Scientist: The target is NrdI, the class Ib ribonucleoside-diphosphate reductase assembly flavoprotein from Enterococcus.

Target sequence: MNLLYISISGNTRSFAKRIQQHSEIMHQENPDFPIIQLKEIHDNSPFEKEESPYFVSLPTYLEGGNGVDSGDQEILTQSMREYIEYAENAALCLGVIGSGNKNFGHQYCLTAKQYAAQFDVPVVADFELRGNQKEIEQIYQKLATIWFNHETTNKK

Starting minibinder: NDGMTPEEIGEYVLANVHRYTVEEILDYAGEAIRTIESSPDPALVASARKGFAFLVEAYKIAREARRRAAQ

Here is the predicted structure of the unmutated complex.
């Protein structure tokens, strides 16, 4: 189960590593639970064709706007959007996970919502900062469910 | 940091933007964000918010320069 992520302050990287560690525990207890494979997207990452379905995790950084109209512009994370837009990568995205900081007001997780709208995928989950252990466990269950349903529907 | 405040760091990076890659500017932005999110010192947070604004401008300039160079 593939998870692509972009991290600016380290919070999203911490989330990604901890949910990946949780996936290994779940898999060891029952091999039917998928292991998460991580891929960090940096600003200088080469654009590559994804060959398998994936989820995306990203933080929320915006300028302009008020969270209501078209003024809210993504900043700092555009390399992830461009990576998903590359080749046929968008067709393999199963959903997005958003993180935010409520200290930045009502724009909480707006970037993930913008990605979900652009790529026609669900927002699977959201969390503040790097997420707590309860959130890690709950989000893993949501990802595994979507992944399993997709694998059983799209396997020949 | 050589005694520079977060605001002074951001201002310096913007004034010298062509000496930095987008990735380097993002590393500075990540440091400013971590300060804003976790420091209990309101003066340091205020400084980091100002520094972050300079780094956002530097990021936009550096990305546009890279885009033009790729044309």
């Amino acid at each position: 189960m593939n998870l692509l992520y972009i991290s600016i302050s380290g919070n999203t990287r911490s989330f990604a590593k901890r949910i990946q560690q949780h996936s290994e525990i779940m898999h060891q207890e029952n091999p039917d639970f998928p292991i998460i494979q991580l891929k960090e997207i940096h600003d200088n990452s080469p654009f590559e064709k994804e060959e398998s379905p994936y989820f995306v995790s990203l933080p929320t950084y915006l300028e302009g706007g008020n969270g209501v109209d078209s003024g809210d512009q993504e900043i700092l994370t555009q390399s992830m959007r461009e990576y998903i837009e590359y080749a046929e990568n968008a067709a393999l995205c199963l959903g997005v996970i958003g993180s935010g900081n409520k200290n930045f007001g009502h724009q909480y997780c707006l970037t993930a919502k913008q990605y979900a709208a652009q790529f026609d995928v669900p927002v699977v989950a959201d969390f503040e900062l790097r997420g707590n252990q309860k959130e890690i466990e709950q989000i893993y269950q949501k990802l595994a469910t979507i992944w399993f349903n997709h694998e059983t529907t799209n396997k020949k | 940091n050589d005694g520079m405040t977060p605001e002074e760091i951001g201002e310096y990076v913007l004034a010298n933007v062509h000496r930095y890659t987008v990735e380097e500017i993002l590393d500075y932005a990540g440091e400013a964000i971590r300060t804003i999110e976790s420091s209990p010192d309101p003066a340091l947070v205020a400084s980091a918010r100002k520094g972050f604004a300079f780094l956002v401008e530097a990021y936009k300039i550096a990305r546009e320069a890279r885009r033009r160079a790729a044309q």

Colleague: Every structure and every verdict on binding here comes from computation, not measurement.

Scientist: What do Tyr59Glu and Arg63Pro, in the binder's third helix, do?

Colleague: They make a far poorer predicted binder than the starting design, which stays the reference. Tyr59 normally rests against target Leu76 and Gln78, hydrogen-bonding to the latter, while Arg63 forms a salt bridge with target Glu82. The variant cannot be placed reliably. Losing the ring, losing the positive charge and straining the helix with proline could all contribute.

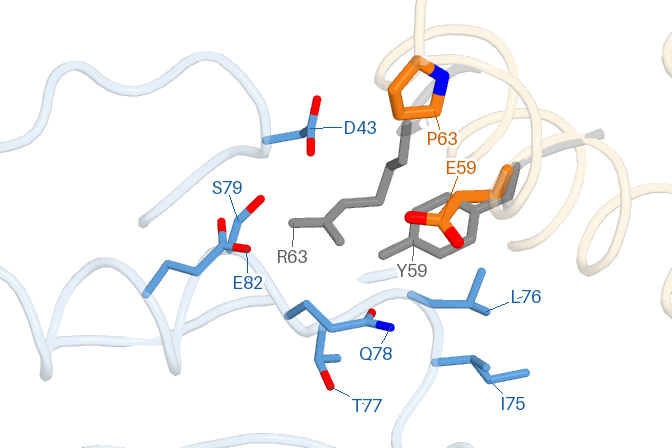
Tyr59Glu and Arg63Pro are overlaid on the earlier pose, with old side chains gray, new ones orange, and target residues including Leu76, Gln78 and Glu82 blue. These views use one predicted model apiece and draw its polar contacts as dashes; the text counts only contacts that most of the models share.

Scientist: And Arg34Asn, in the second helix, with Tyr59His?

Colleague: That design underperforms in silico. Arg34 lies against target Ser9 and hydrogen-bonds to its backbone. Asparagine may be too short for that, and histidine may cover target Leu76 less well than tyrosine, but the new pose is uncertain.

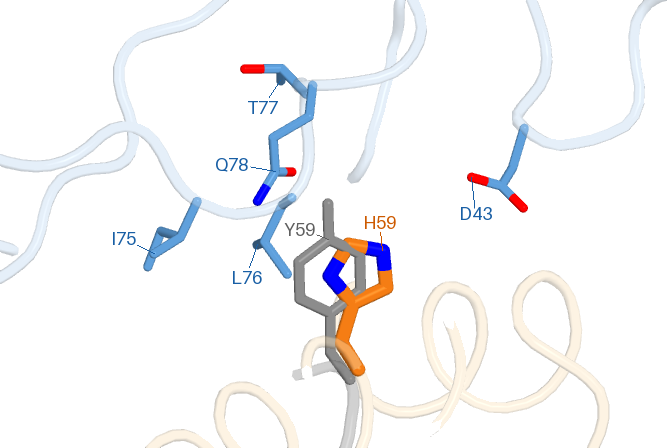
Tyr59His is shown with target Ile75, Leu76 and Gln78.

Scientist: How about Leu26Met with Arg63Tyr?

Colleague: It comes out far behind in the prediction. Leu26, in the second helix, contacts target Asp43 and Leu76. Flexible methionine may fit differently, and tyrosine cannot form a salt bridge with target Glu82. Without a dependable structure, both explanations are guesses.

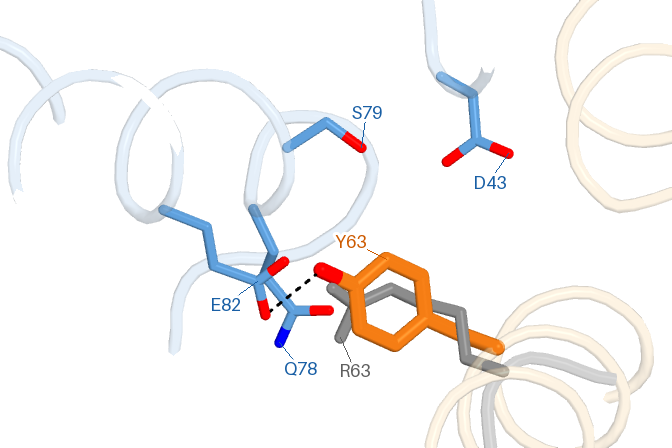
Arg63Tyr appears with target Gln78 and Glu82.

Scientist: What does Lys60Arg do alone?

Colleague: The design is predicted to bind more weakly. Lys60, in the third helix, lies along target Glu63 and pairs with its charge. Arginine is also positive, so side-chain shape probably matters, though no trustworthy pose shows how.

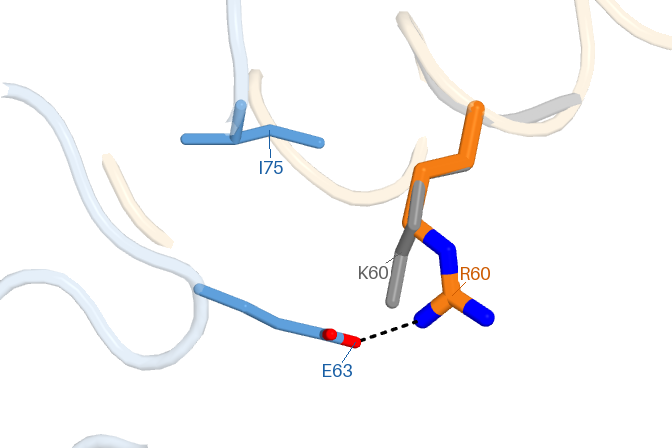
Lys60Arg is drawn with target Glu63 and Ile75.

Scientist: And Glu23Gln with Tyr59Lys?

Colleague: That is a much poorer predicted binder, with no settled placement. Glu23, in the second helix, hydrogen-bonds to target Asn44, which glutamine could in principle also do. I suspect the loss of the ring against target Leu76 and Gln78, but the effects are not separated.

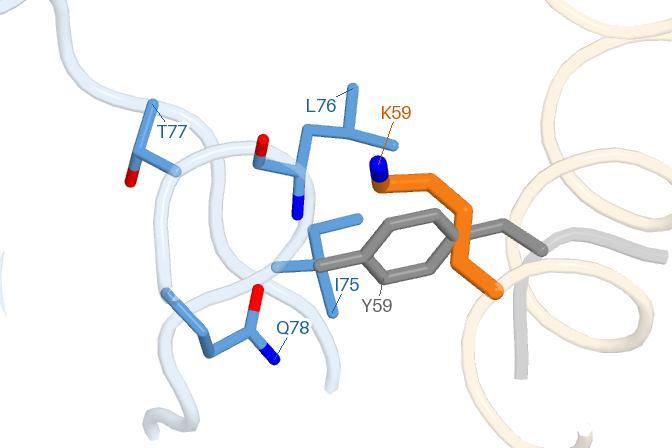
Tyr59Lys is overlaid on the earlier pose beside target Leu76 and Gln78.

Scientist: What about Glu23Arg with Glu24Gln?

Colleague: This design is predicted to bind far more tightly and becomes the reference, carrying both mutations forward. Position 23 exchanges its hydrogen bond to target Asn44 for one to His42, and now lies against target His42 and Asp43. Position 24 has no lasting contact either way. Removing two negative charges and adding a positive one plausibly suits the region around acidic Asp43.

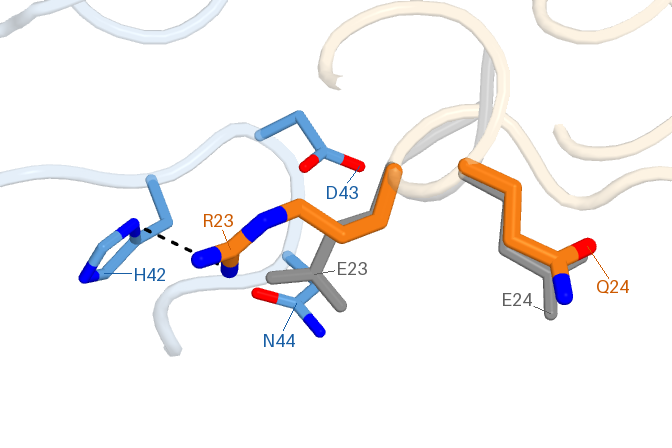
Glu23Arg and Glu24Gln are shown with target His42, Asp43 and Asn44.

Scientist: How do Ile36Leu and Val56Arg fare?

Colleague: They come out behind the new reference in the prediction. Position 36, in the second helix, stays off the target. At 56, in the third, arginine touches target Ile75 as valine does, but a charged group may suit that hydrophobic neighbour less. Binder Arg23 also loses its packing against target His42 and Asp43.

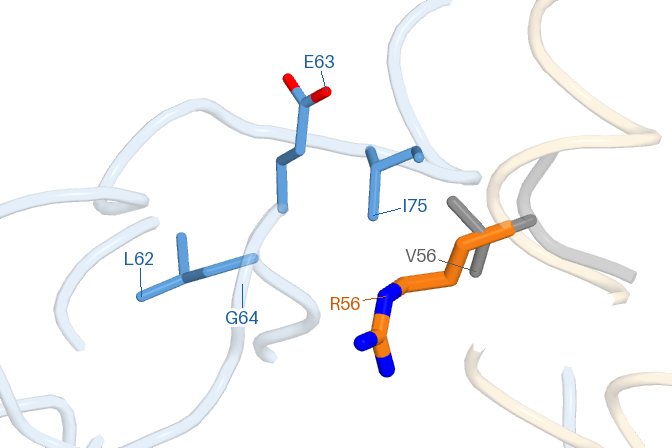
Val56Arg appears with target Glu63 and Ile75.

Scientist: And Leu26Met with Glu37Ser?

Colleague: The pair underperforms badly in silico. In the reference, Glu37 reaches from the second helix to hydrogen-bond with target Asn11 and Asn101, probably too far for serine. The variant's pose is unresolved, however, and Leu26Met has now appeared in two large setbacks, so it may contribute.

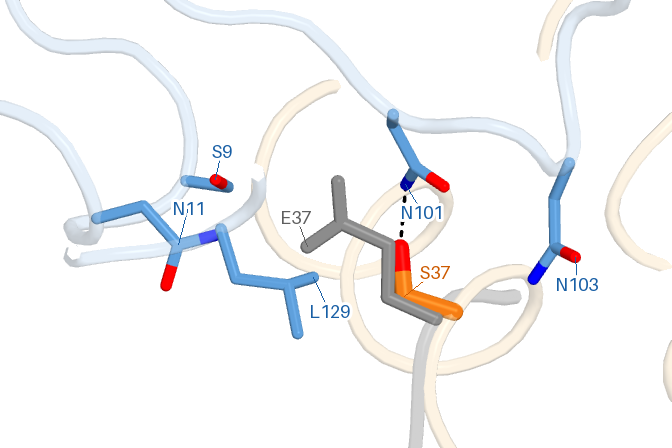
Glu37Ser is drawn with target Asn11 and Asn101.

Scientist: What happens with Arg49Ser and Val56Tyr, both in the third helix?

Colleague: Binding is predicted to be much weaker. Arg49 only grazes target Asn103, whereas Val56 sits against target Ile75. A bulky ring might crowd that spot, but there is no reliable model of the complex to support this.

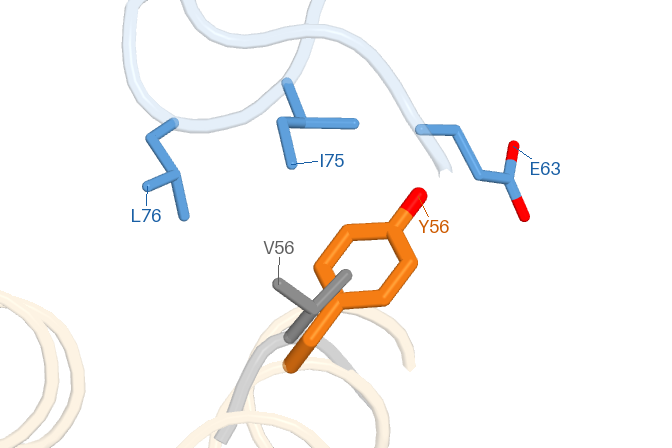
Val56Tyr is shown with target Glu63, Ile75 and Leu76.

Scientist: What about Leu26Thr with Phe52Met?

Colleague: That is a better predicted binder, and both mutations enter the reference. Leucine merely rests against target Asp43 and Leu76, while threonine hydrogen-bonds to Asp43, plausibly giving the carboxylate a more suitable neighbour. In the third helix, Met52 only brushes target Leu76, which phenylalanine contacts more fully. Binder Ala29 now meets that leucine and Arg23 meets target Asn44, although binder Arg66 loses its salt bridge to Asp43. Neither mutation can take sole credit.

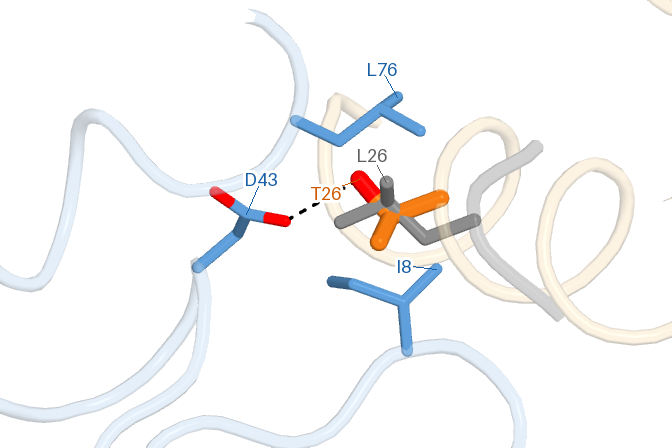
Leu26Thr appears with target Ile8, Asp43 and Leu76.

Scientist: And Arg23Glu with Glu64Ala?

Colleague: The design falls far behind in the prediction. Glu23 hydrogen-bonds to target Asn44 but gives up arginine's hold on His42, and restores a negative charge near target Asp43. Binder position 64, in the third helix, has no persistent contact, so position 23 is the likelier cause.

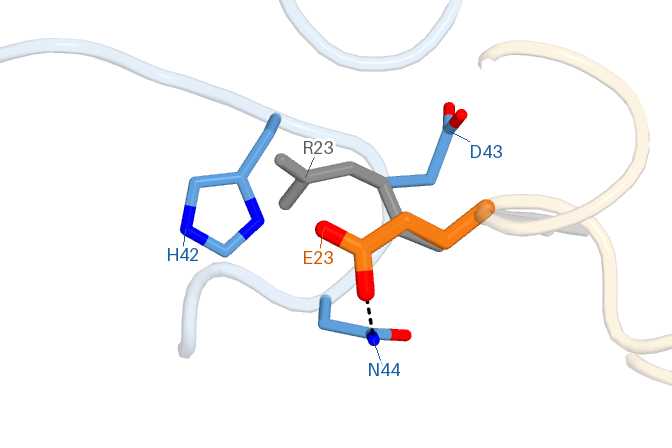
Arg23Glu is drawn with target His42, Asp43 and Asn44.

Scientist: What does Asp2Pro do?

Colleague: It outperforms the reference in silico and is carried forward. Position 2 lies in the binder's opening loop, and neither residue makes steady contact with the target. The contacts don't explain this gain.

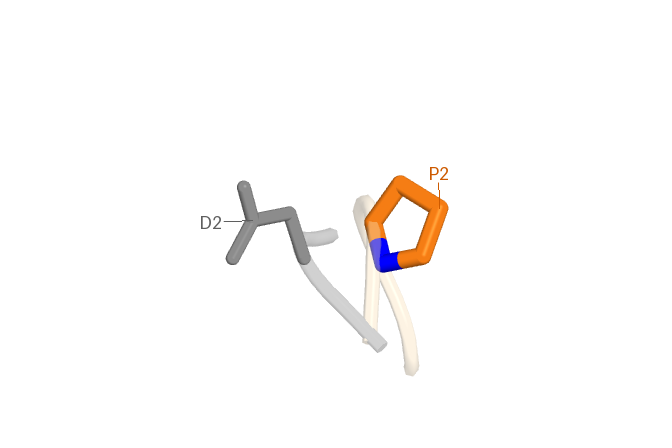
Asp2Pro is shown with no target residue close enough to draw.

Scientist: How about His18Gln with Ser38Leu?

Colleague: The prediction is about level, so the reference stays. These positions, in the first and second helices, do not engage the target before or after, which fits the lack of effect.

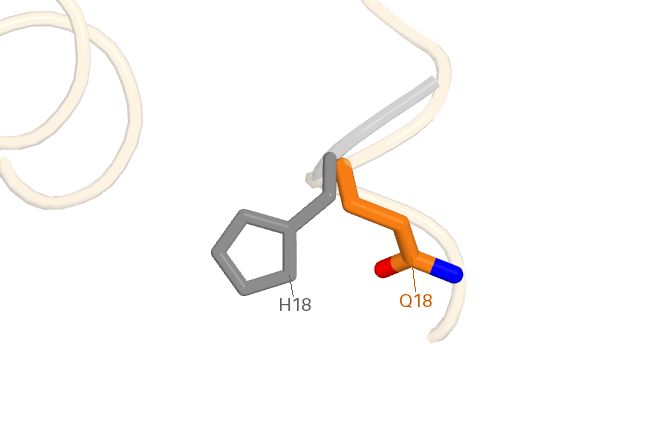
His18Gln appears with no target residue nearby.

Scientist: And His18Glu with Arg23Glu?

Colleague: Together they give a poorer predicted binder. Position 18 remains out of contact, while position 23 again swaps its hydrogen bond from target His42 to Asn44. That recurrence suggests the exchange is unfavorable.

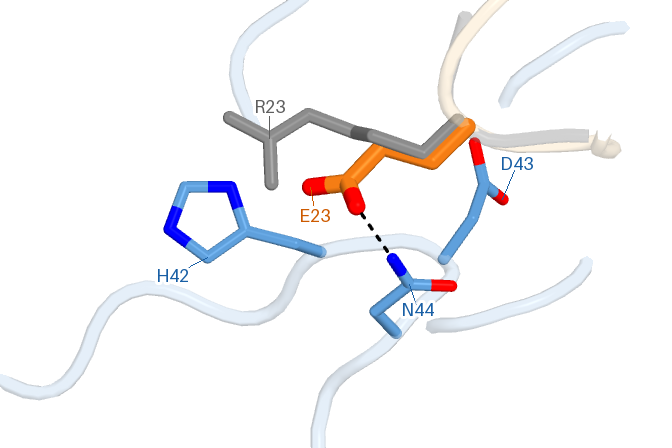
Arg23Glu is shown beside target His42, Asp43 and Asn44.

Scientist: What if Arg23Glu comes with Ala53Lys?

Colleague: That design is predicted to bind more weakly. Position 53, in the third helix, finds no steady partner, and Glu23 again holds target Asn44 without His42. Binder Thr26 gains contact with target Ile8, but Tyr59 loses a hydrogen bond to the backbone of target Leu76. Arg23Glu is never tested alone, yet setbacks with three different companions point toward a preference for arginine.

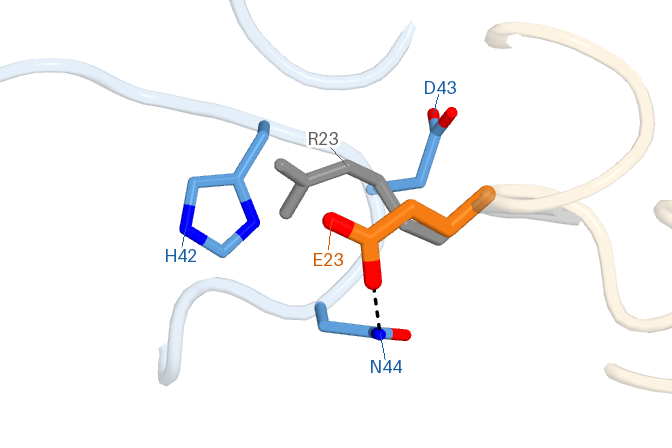
Target His42, Asp43 and Asn44 accompany Arg23Glu in this view.

Scientist: What does Arg66Gln do by itself?

Colleague: It underperforms in silico. Late in the third helix, the reference's Arg66 hydrogen-bonds to the backbone of target Asp43, whereas glutamine keeps no stable contact. Arginine's reach, and perhaps its charge, seem useful even without the earlier salt bridge.

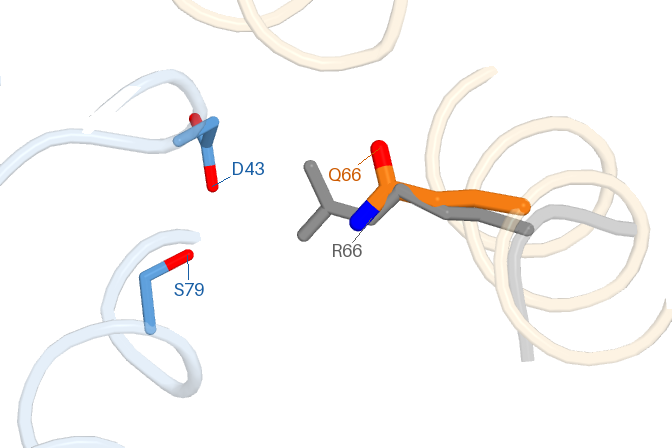
Arg66Gln is drawn with target Asp43 and Ser79.

Scientist: And Tyr59Phe?

Colleague: It comes out behind in the prediction. Phenylalanine preserves the ring's contacts with target Ile75, Leu76 and Gln78, but loses the hydrogen bonds to Gln78 and the Leu76 backbone. Only the hydroxyl is removed, so this is good evidence that it contributes beyond the ring's packing.

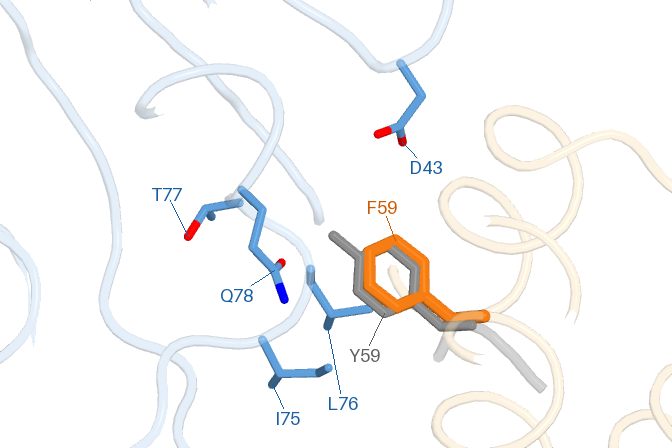
Tyr59Phe appears with target Ile75, Leu76 and Gln78.

Scientist: How does Ile9Leu fare?

Colleague: It roughly ties with the reference in silico and is not kept. Neither side chain reaches the target from the first helix. Binder Thr26 picks up a contact with target Leu76, without evident benefit.

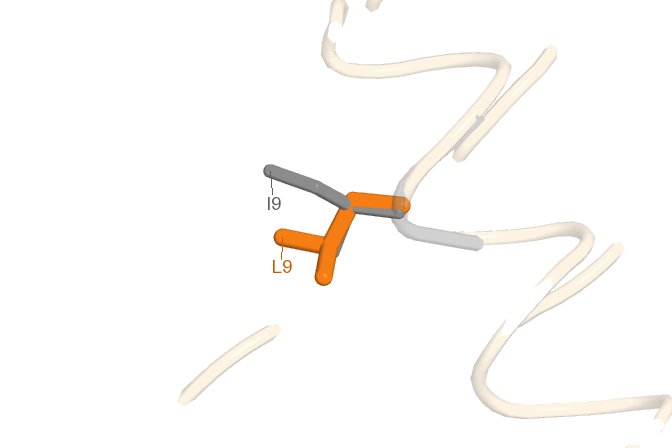
Ile9Leu is shown with no target residue within drawing range.

Scientist: What about Glu37Leu with Tyr59Ala?

Colleague: That is a far poorer predicted binder. Leu37 loses the hydrogen bond to target Asn11 and only skims it and Leu129. Ala59 retains none of tyrosine's contacts with target Ile75, Leu76 and Gln78. Binder Arg63 leaves target Glu82 for a salt bridge with Asp43 and a hydrogen bond to Gln78, apparently too little to offset losses on both helices.

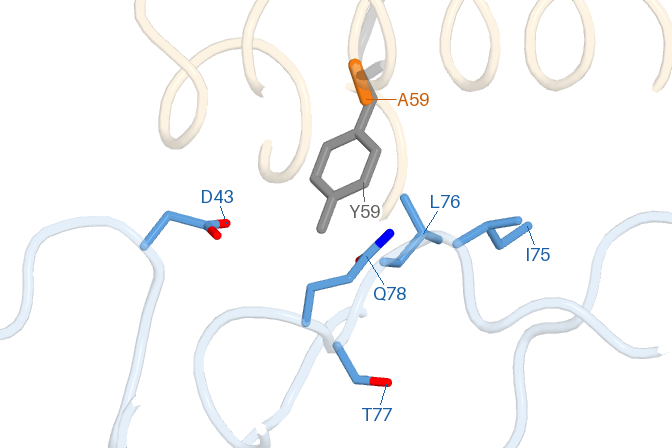
Tyr59Ala is drawn with target Asp43, Ile75, Leu76 and Gln78.

Scientist: Which design is best overall?

Colleague: The one carrying Asp2Pro, Glu23Arg, Glu24Gln, Leu26Thr and Phe52Met. It is predicted to bind far more tightly than the start, and its interface is modelled with confidence.

Its sequence: NPGMTPEEIGEYVLANVHRYTVRQITDYAGEAIRTIESSPDPALVASARKGMAFLVEAYKIAREARRRAAQ

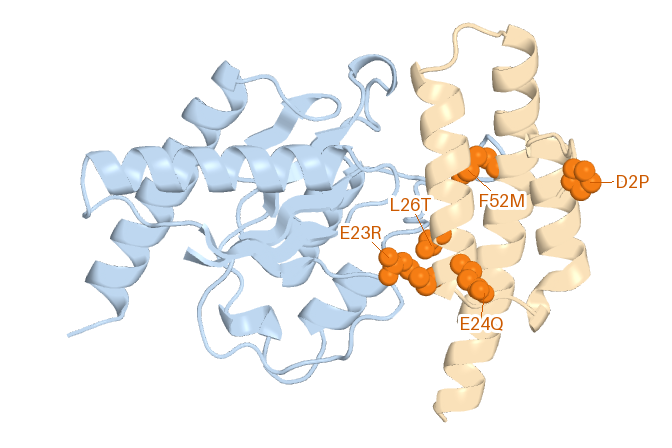
The final complex shows the target in pale blue and the binder in pale orange, with side chains that differ from the start as orange spheres.

Scientist: So what does this target want from a binder?

Colleague: The predictions favor a face built from the second and third helices. Around target His42, Asp43 and Asn44, they favor hydrogen-bond donors and positive charge: binder Arg23, Thr26 and Arg66, though only Arg66 is tested alone. Against target Ile75, Leu76 and Gln78, they favor Tyr59 with its hydroxyl, accompanied by small nonpolar Ala29 and Val56. Binder Lys60 and Arg63 pair with target Glu63 and Glu82, respectively. Binder Ile33 covers target Ser9 and Tyr61, while the binder's long polar Arg34 and Glu37 hydrogen-bond to the target's Ser9 backbone and Asn11.

Single mutations argue against phenylalanine at binder position 59, arginine at 60 and glutamine at 66, so even conservative swaps can cost predicted binding. Paired mutations warn, less directly, against glutamate at 23, methionine at 26, bulky residues at 56, and replacing Arg34, Glu37 or Arg63. The predictions also favor proline at 2, for reasons the interface does not reveal.